# Nanobody substitutions against peptidyl-tRNA hydrolase

The target is peptidyl-tRNA hydrolase: MKQVICMRHDLKMRRGKQIAQGAHASMAFLSDRLREKGAISLDDFSEVERTWLSAAFAKVCCRIDSEDELMEIHDKAVAAGLEVHLITDSGRTEFHGQPTRTCLAIGPDLAEKIDEITGHLQLL

The starting nanobody, numbered sequentially along its chain: QVQLVESGGGVVQPGRSLRLSCAASGFTISSYMMGWYRQAPGKQRELVAYIMPDDGYTRYADSVKGRFTISRDNSKNTMYLQMNSLKPEDTAVYYCARFSKSARTVMYWGQGTQVTVSS

Structure prediction before any mutation:
């Protein structure tokens, strides 16, 4: 099991911003379920998700070099039925006030399923 | 109660157009990622197009790019699929889909509308 974070390197974000964006993406499947339901329990997760949460909690970061490349990965994840969370930064503190797609997270899920989509990407 | 009702399917000749509608009730359509899927006889259901919540950013399967357009009308709480230059390989049952906010996977399906492209 793993979660994969695809991060736009072309945006030239400072390390702290990249970390914050990646943290948003990684947490989104948890925080979105909590907001929607008001509470979460282990019953709200699949067996794969529960296994990932209880084990080494593996995360992999991959490099993306354009919005188009990021959206192609998103398309493939959606088409494969994988949980994917696309992060749009409001642009208030960077990007000249323009909402900007910065990263996404796929999974947590079986590594083999995610590798079909992201296995060709360079590690960040 | 979440409901999705597709309409606009039919039998058409190759090269013609159809517009599918998905009337949504029980939720605000612009608040959710929405999509069109299709299933040809003997094949798996496949994603055709999707539209993101809020800003309405649209994405398409390679097989339909440049021919199909997904859109929504928030005042009517309705999603559309404009299908131009139809081909026999577009023959399928077309399904409206609402994705879960929390899981980013399809949570609700419509009943489907048949599109048949034949001479």
């Amino acid at each position: 099991m793993k979660q994969v974070i695809c991060m736009r390197h072309d945006l030239k974000m400072r390390r702290g911003k990249q970390i914050a964006q990646g943290a948003h993406a990684s947490m989104a499947f948890l925080s979105d379920r909590l907001r929607e339901k008001g509470a979460i329990s282990l019953d709200d997760f699949s067996e794969v998700e529960r296994t990932w949460l209880s084990a080494a909690f593996a995360k992999v970061c991959c490099r993306i070099d354009s919005e188009d490349e990021l959206m192609e990965i998103h398309d493939k994840a959606v088409a494969a039925g994988l949980e994917v969370h696309l992060i749009t930064d409001s642009g208030r503190t960077e990007f000249h006030g323009q909402p900007t797609r910065t990263c996404l997270a796929i999974g947590p899920d079986l590594a083999e399923k995610i590798d079909e989509i992201t296995g060709h990407l360079q590690l960040l | 109660q979440v409901q999705l009702v597709e309409s606009g399917g039919g039998v058409v000749q190759p090269g013609r157009s159809l517009r599918l509608s998905c009337a949504a009730s029980g939720f605000t359509i612009s608040s959710y990622m929405m999509g069109w899927y299709r299933q040809a006889p003997g094949k798996q259901r496949e994603l055709v197009a999707y539209i993101m919540p809020d800003d309405g950013y649209t994405r398409y399967a390679d097989s339909v790019k440049g021919r199909f357009t997904i859109s929504r009308d928030n005042s009517k709480n309705t999603m559309y699929l404009q299908m131009n230059s139809l081909k026999p390989e577009d023959t399928a049952v077309y399904y409206c889909a609402r994705f879960s906010k929390s899981a980013r996977t399809v949570m609700y399906w419509g009943q489907g509308t048949q599109v048949t492209v034949s001479s």

All structures and binding effects described here are computed predictions, and none has been measured.

## Met52Phe + Ala103Gly + Arg104Ser

What happens when the nanobody takes Met52Phe in CDR2 with Ala103Gly + Arg104Ser in CDR3?

The combination is predicted to strengthen binding. Phe52 keeps methionine's contact with target His74 and also reaches Met71 and Leu86. Ser104 trades arginine's packing against target Val84 and His85 for hydrogen bonds to the Leu82 and Val84 backbone, while Gly103, like alanine, only grazes the surface. Broader hydrophobic contact and a closer-fitting CDR3 may both help, but their effects cannot be separated. This design becomes the baseline.

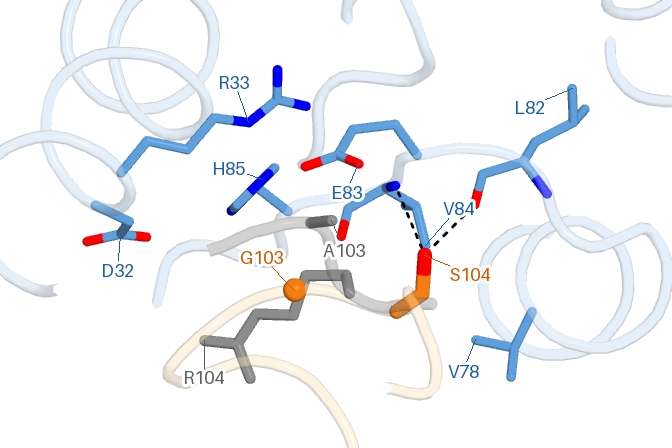
Arg104Ser + Ala103Gly near target Leu82, Val84 and His85, with old side chains gray, new ones orange and target residues blue. In every panel, a dashed line is a polar contact in that particular model; the description keeps to bonds found in a majority of the models.

## Tyr50His

What does Tyr50His do in CDR2?

It is predicted to weaken binding. Tyr50 hydrogen-bonds to target His74 and Asp75 and rests against His74 and Val78. Histidine only skims His74 and Asp75, probably because it lacks the reach of tyrosine's hydroxyl. The baseline keeps Tyr50.

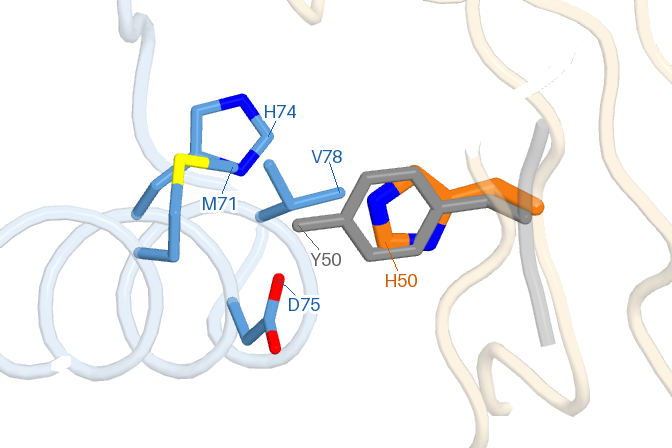
Tyr50His beside target His74, Asp75 and Val78.

## Gly103Ile

How does CDR3 respond to Gly103Ile?

Predicted binding is essentially unchanged. Neither residue makes much contact with the target. Binder Ser102 exchanges hydrogen bonds to target Asp32 and His85 for contacts with Arg33, among other small shifts, so gains and losses may cancel. Gly103 stays.

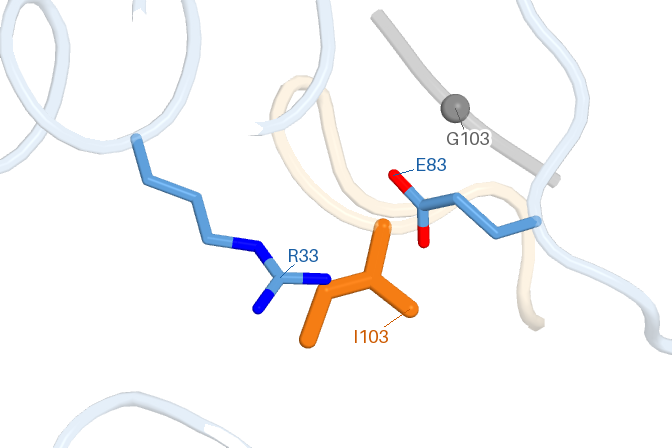
Gly103Ile near target Arg33 and Glu83, with the old binder laid onto the new pose.

## Lys101Ser

What comes of Lys101Ser in the same loop?

This substitution is predicted to strengthen binding. Lys101 has no lasting contact with the target, whereas Ser101 makes backbone hydrogen bonds with target Asp32 and Glu36 and a side-chain bond to Glu36. A small polar residue seems to settle against these acids better than the long lysine, despite lysine's complementary charge. Binder Tyr50 loses its contact with target Val78. Ser101 joins the baseline.

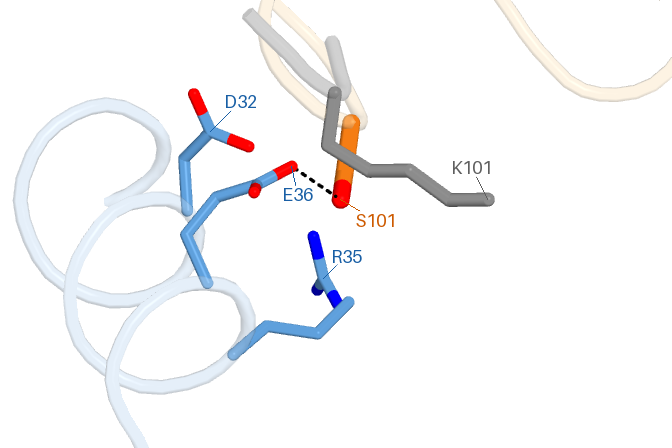
Lys101Ser with target Asp32, Arg35 and Glu36.

## Arg59Tyr + Ser102Glu

What is the effect of Arg59Tyr + Ser102Glu?

Together they are predicted to strengthen binding. Glu102 gives up serine's side-chain hydrogen bonds to target Asp32 and His85 but keeps the backbone ones and forms a salt bridge with Arg35. Tyr59 loses arginine's salt bridge to target Asp75 and its contact with Met71, yet still lies against Asp75, which binder Tyr57 now hydrogen-bonds. Either region could account for the gain, and both substitutions are carried forward.

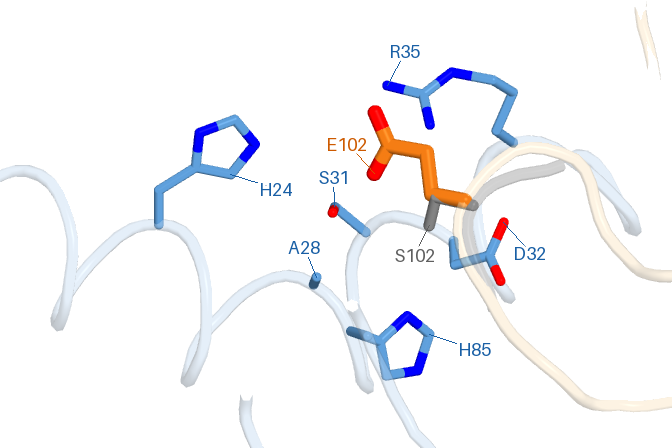
Ser102Glu among target Asp32, Arg35 and His85.

## Tyr32Leu + Tyr57Met + Met107Asn

How does the binder fare with Tyr32Leu + Tyr57Met + Met107Asn, spread over its CDRs?

The set is predicted to weaken binding greatly. The variant cannot be placed reliably on the target, so its contacts are unknown. In the baseline, Tyr57 engages target Met71 and Asp75, Met107 lies against target Glu36, and Tyr32 only brushes that residue. Losing Tyr57 is a plausible cause, though this round does not isolate it. The baseline stands.

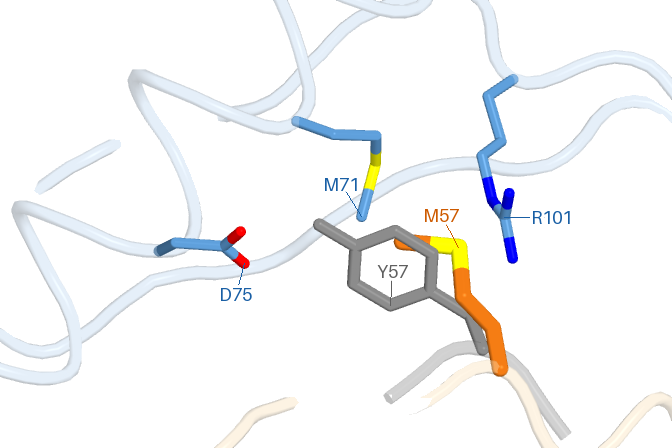
Tyr57Met laid onto the baseline pose, near target Met71, Asp75 and Arg101.

## Tyr57Leu

What about Tyr57Leu alone?

It is predicted to weaken binding sharply, and no dependable model of the complex emerges. Leucine is hydrophobic but has neither the flat ring that lies against target Met71 and Asp75 nor a hydroxyl to bond with Asp75. One or both features appear important, and Tyr57 is retained.

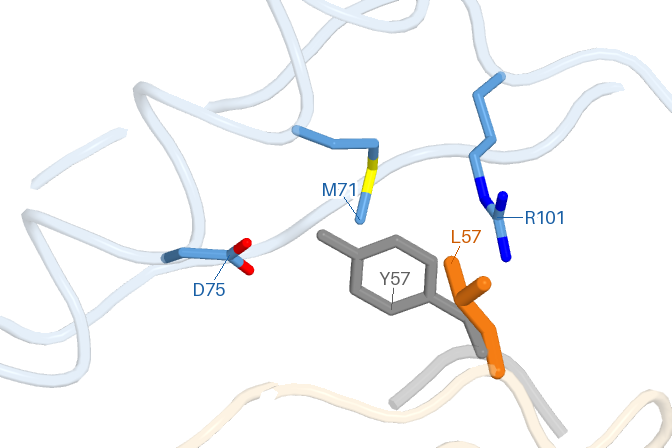
Tyr57Leu laid onto the baseline pose, with target Met71, Asp75 and Arg101.

## Tyr50Thr + Ser100Tyr

What follows from Tyr50Thr + Ser100Tyr?

A large weakening of binding is predicted. Thr50 holds none of tyrosine's contacts with target His74, Asp75 and Val78. Tyr100 spreads over target Asp32, Arg33 and Glu36 but lacks serine's hydrogen bond to Asp32, and binder Ser101 loses its backbone bond to Glu36. Both sites lose polar contacts, so either could contribute. Neither substitution is kept.

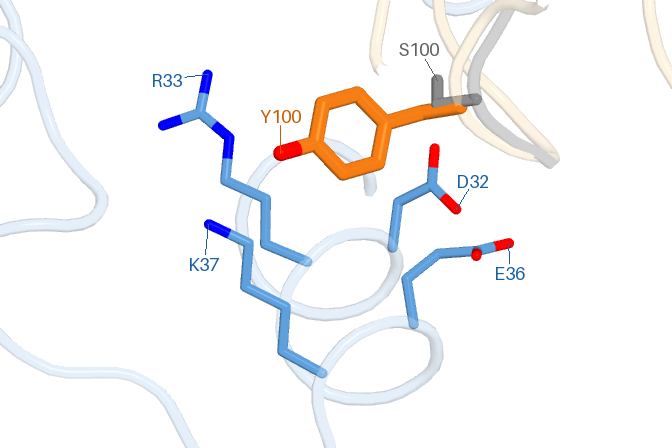
Ser100Tyr beside target Asp32, Arg33 and Glu36.

## Ile29Val + Tyr59Arg + Glu102Ser

Where does Ile29Val + Tyr59Arg + Glu102Ser take the design?

It is predicted to weaken binding. Binder position 29 has no stable target contact with either residue, and the other substitutions restore starting residues. Arg59 regains its salt bridge to target Asp75, but binder Tyr57 lets go of Asp75, and Ser102 has no charge to pair with target Arg35. This supports Tyr59 and Glu102 as a pair, and they remain in the baseline.

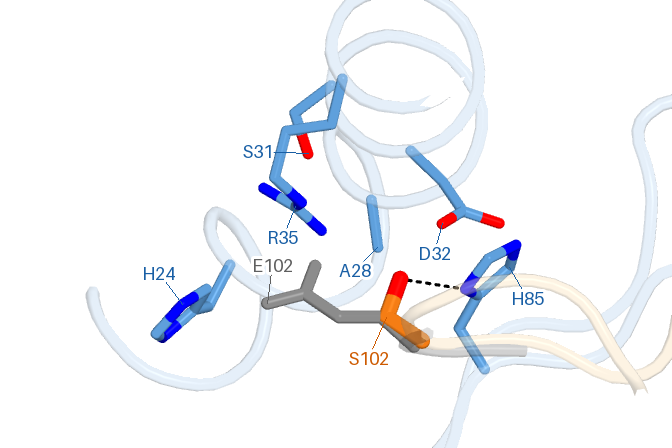
Glu102Ser among target Asp32, Arg35 and His85.

## Met107Glu

How does Met107Glu affect the complex?

The substitution is predicted to weaken binding. Glu107 lies against target Glu36 as methionine does, but brings like charges together. Repulsion is the likely cost, and binder Ser100 and Ser101 also lose contacts with Glu36. Met107 stays.

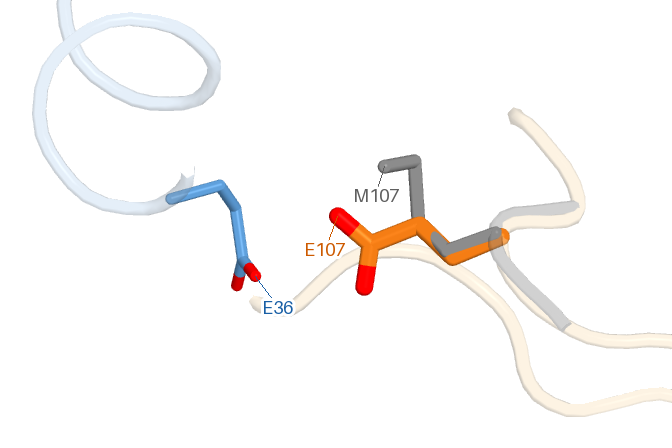
Met107Glu next to target Glu36.

## Glu102Ser + Gly103Ser

What do the adjacent substitutions Glu102Ser + Gly103Ser do?

They are predicted to weaken binding. Ser102 still hydrogen-bonds to target Asp32 and His85, but the salt bridge to Arg35 is gone. Ser103 leans on target His85 in place of glycine's backbone bond to Asp32, and binder Ser100 and Ser101 lose contacts with target Glu36. The new packing apparently does not repay these losses, and the baseline is unchanged.

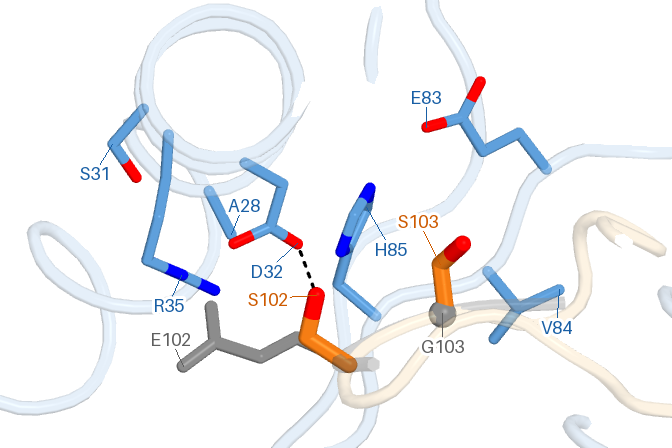
Glu102Ser + Gly103Ser with target Asp32, Arg35 and His85.

## Ser100His + Glu102Thr + Met107His

How does CDR3 take Ser100His + Glu102Thr + Met107His?

Binding is predicted to weaken. His107 gains a hydrogen bond to target Glu36, but His100 drops serine's bond to target Asp32, and Thr102 cannot form the salt bridge with target Arg35. Binder Arg98 also loses its salt bridge to Glu36, and binder Ser101 its bonds to Asp32 and Glu36. The polar network seems broadly disturbed, with no single substitution clearly responsible. None is adopted.

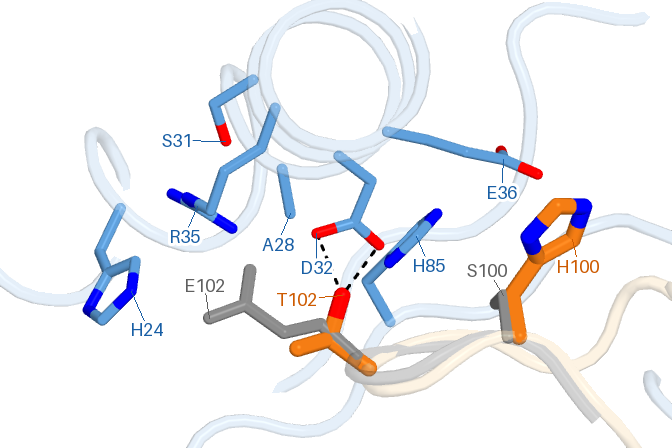
Glu102Thr + Ser100His near target Asp32, Arg35, Glu36 and His85.

## Tyr57Lys

What happens when Tyr57Lys adds a positive charge to CDR2?

It is predicted to weaken binding severely. Although lysine could in principle pair with target Asp75, the nanobody is modelled in a different orientation, where Lys57 bonds to the backbone of target Gly97. The tyrosine's contacts with Met71 and Asp75 disappear. As with leucine, the result suggests that this site needs tyrosine's ring or hydroxyl, and the baseline keeps it.

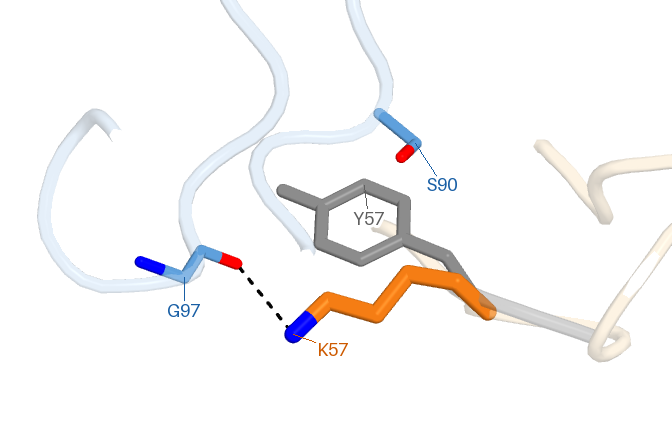
Tyr57Lys near target Ser90 and Gly97, with the old binder laid onto the new pose.

## Ser100Tyr

What does Ser100Tyr do by itself?

Alone, it is predicted to weaken binding. The ring covers target Asp32, Arg33 and Glu36, but serine's hydrogen bond to Asp32 is lost, as is binder Ser101's backbone bond to Glu36. Those bonds seem worth more than the added surface. The setback is smaller than with Tyr50Thr + Ser100Tyr, implying that Tyr50Thr adds a cost of its own. Ser100 remains.

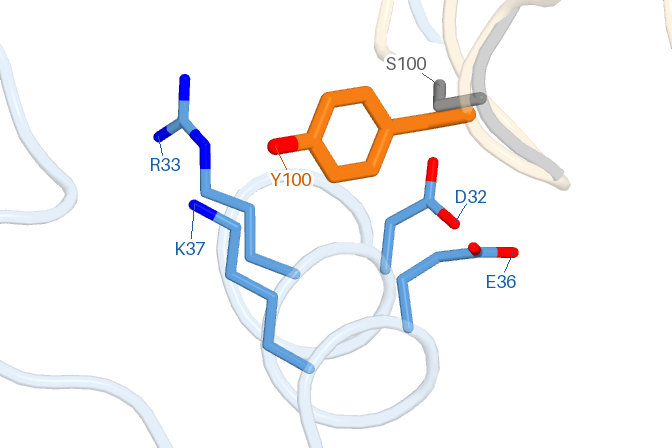
Ser100Tyr with target Asp32, Arg33, Glu36 and Lys37.

## Tyr50Val + Ser100Arg + Gly103Asp

What results from Tyr50Val + Ser100Arg + Gly103Asp?

These substitutions are predicted to weaken binding greatly, and the variant's placement is too uncertain to read contacts from. In the baseline, Tyr50 hydrogen-bonds to target His74 and Asp75, while Ser100 and the Gly103 backbone bond to target Asp32. Disturbing both regions could explain the result, but their shares are unknown. The baseline holds.

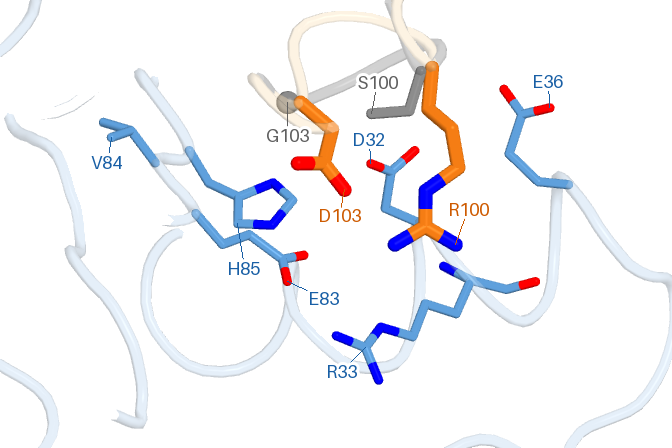
Ser100Arg + Gly103Asp laid onto the baseline pose, near target Asp32, Glu36, Glu83 and His85.

## Phe52Glu

How does Phe52Glu play out in CDR2?

The prediction is much weaker binding. Phe52 sits against target Met71, His74 and Leu86, whereas Glu52 makes only glancing contact and forms no salt bridge with nearby target Arg101. This largely nonpolar patch probably suits a hydrophobic ring far better than a carboxylate, which favors water. Phe52 is kept.

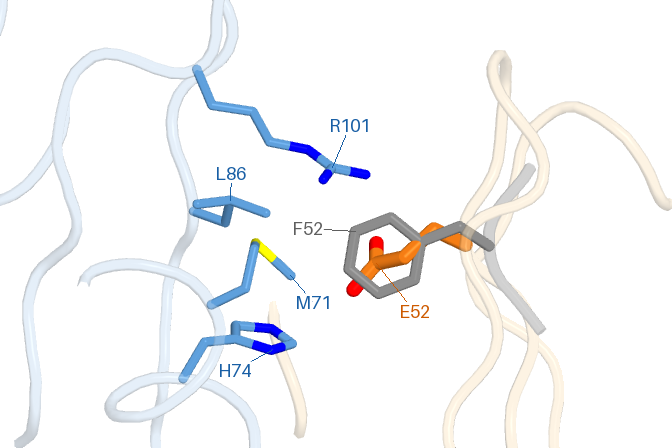
Phe52Glu among target Met71, His74, Leu86 and Arg101.

## Met33Tyr + Glu102Trp

What changes when the binder gains aromatic rings through Met33Tyr + Glu102Trp?

The pair is predicted to weaken binding. In CDR1, Tyr33 only brushes target His74, which methionine rests against. Trp102 preserves the backbone bonds with target Asp32 and His85 and lies along Arg35, but cannot form a salt bridge. Either the looser packing or the missing charge may be responsible, and neither substitution enters the baseline.

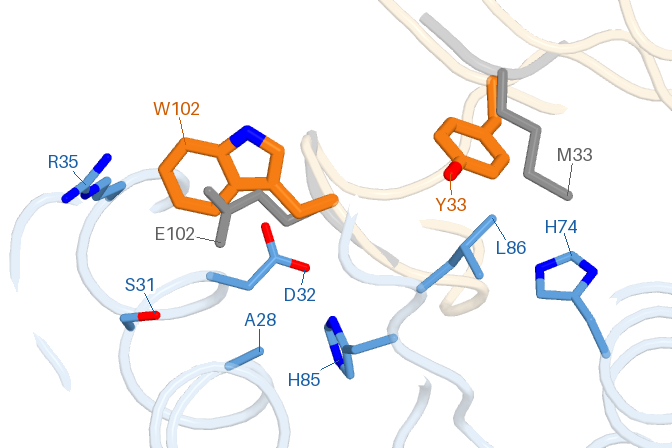
Glu102Trp + Met33Tyr with target Asp32, Arg35, His74 and His85.

## Tyr50Gln

What is the outcome of Tyr50Gln?

It is predicted to weaken binding markedly, leaving no trustworthy bound structure. Glutamine can form hydrogen bonds, but it is shorter and more flexible than tyrosine. Taken with Tyr50His, this suggests that polarity alone is not enough to engage target His74, Asp75 and Val78. Tyr50 stays.

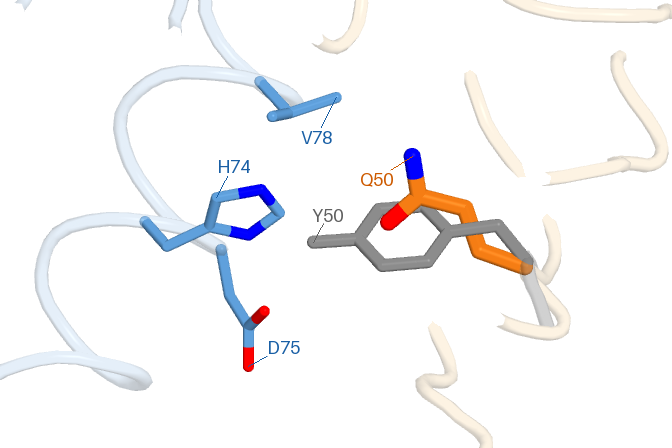
Tyr50Gln laid onto the baseline pose, beside target His74, Asp75 and Val78.

## Met52Phe + Arg59Tyr + Lys101Ser + Ser102Glu + Ala103Gly + Arg104Ser

Which design comes out best overall?

It is the baseline reached in the fifth round, which carries these six substitutions. Together they are predicted to strengthen binding greatly over the starting nanobody, and the interface is modelled with confidence.

Its sequence is: QVQLVESGGGVVQPGRSLRLSCAASGFTISSYMMGWYRQAPGKQRELVAYIFPDDGYTYYADSVKGRFTISRDNSKNTMYLQMNSLKPEDTAVYYCARFSSEGSTVMYWGQGTQVTVSS

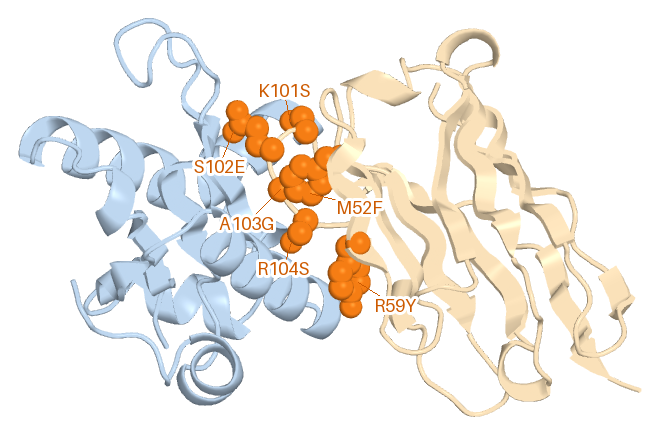
The whole final complex, with the target pale blue, the binder pale orange and side chains that differ from the start as orange spheres.

What does this target want from a binder?

Around target Met71, His74, Asp75, Val78 and Leu86, the predictions favor aromatic side chains from CDR2. Binder positions 50 and 57 do best with tyrosine, which combines packing with hydrogen bonding, and position 52 with hydrophobic phenylalanine. Binder Met33, Tyr59 and framework Leu47 add surrounding contacts, though none is tested alone.

Along target Asp32, Arg35 and Glu36, the predictions favor a closely hydrogen-bonded CDR3. Small serines suit binder positions 100 and 101, while binder Arg98 and Glu102 pair with target Glu36 and Arg35, respectively. Binder Ser104 reaches the target backbone at Leu82 and Val84. The support for Glu102 and Ser104 comes only from combined substitutions, and position 103 accepts isoleucine about as well as glycine in the earlier baseline where they are compared.

The predictions argue against replacing binder Tyr50 or Tyr57, adding bulk at position 100, or placing an acid at position 52, on the nonpolar patch, or at position 107, beside target Glu36.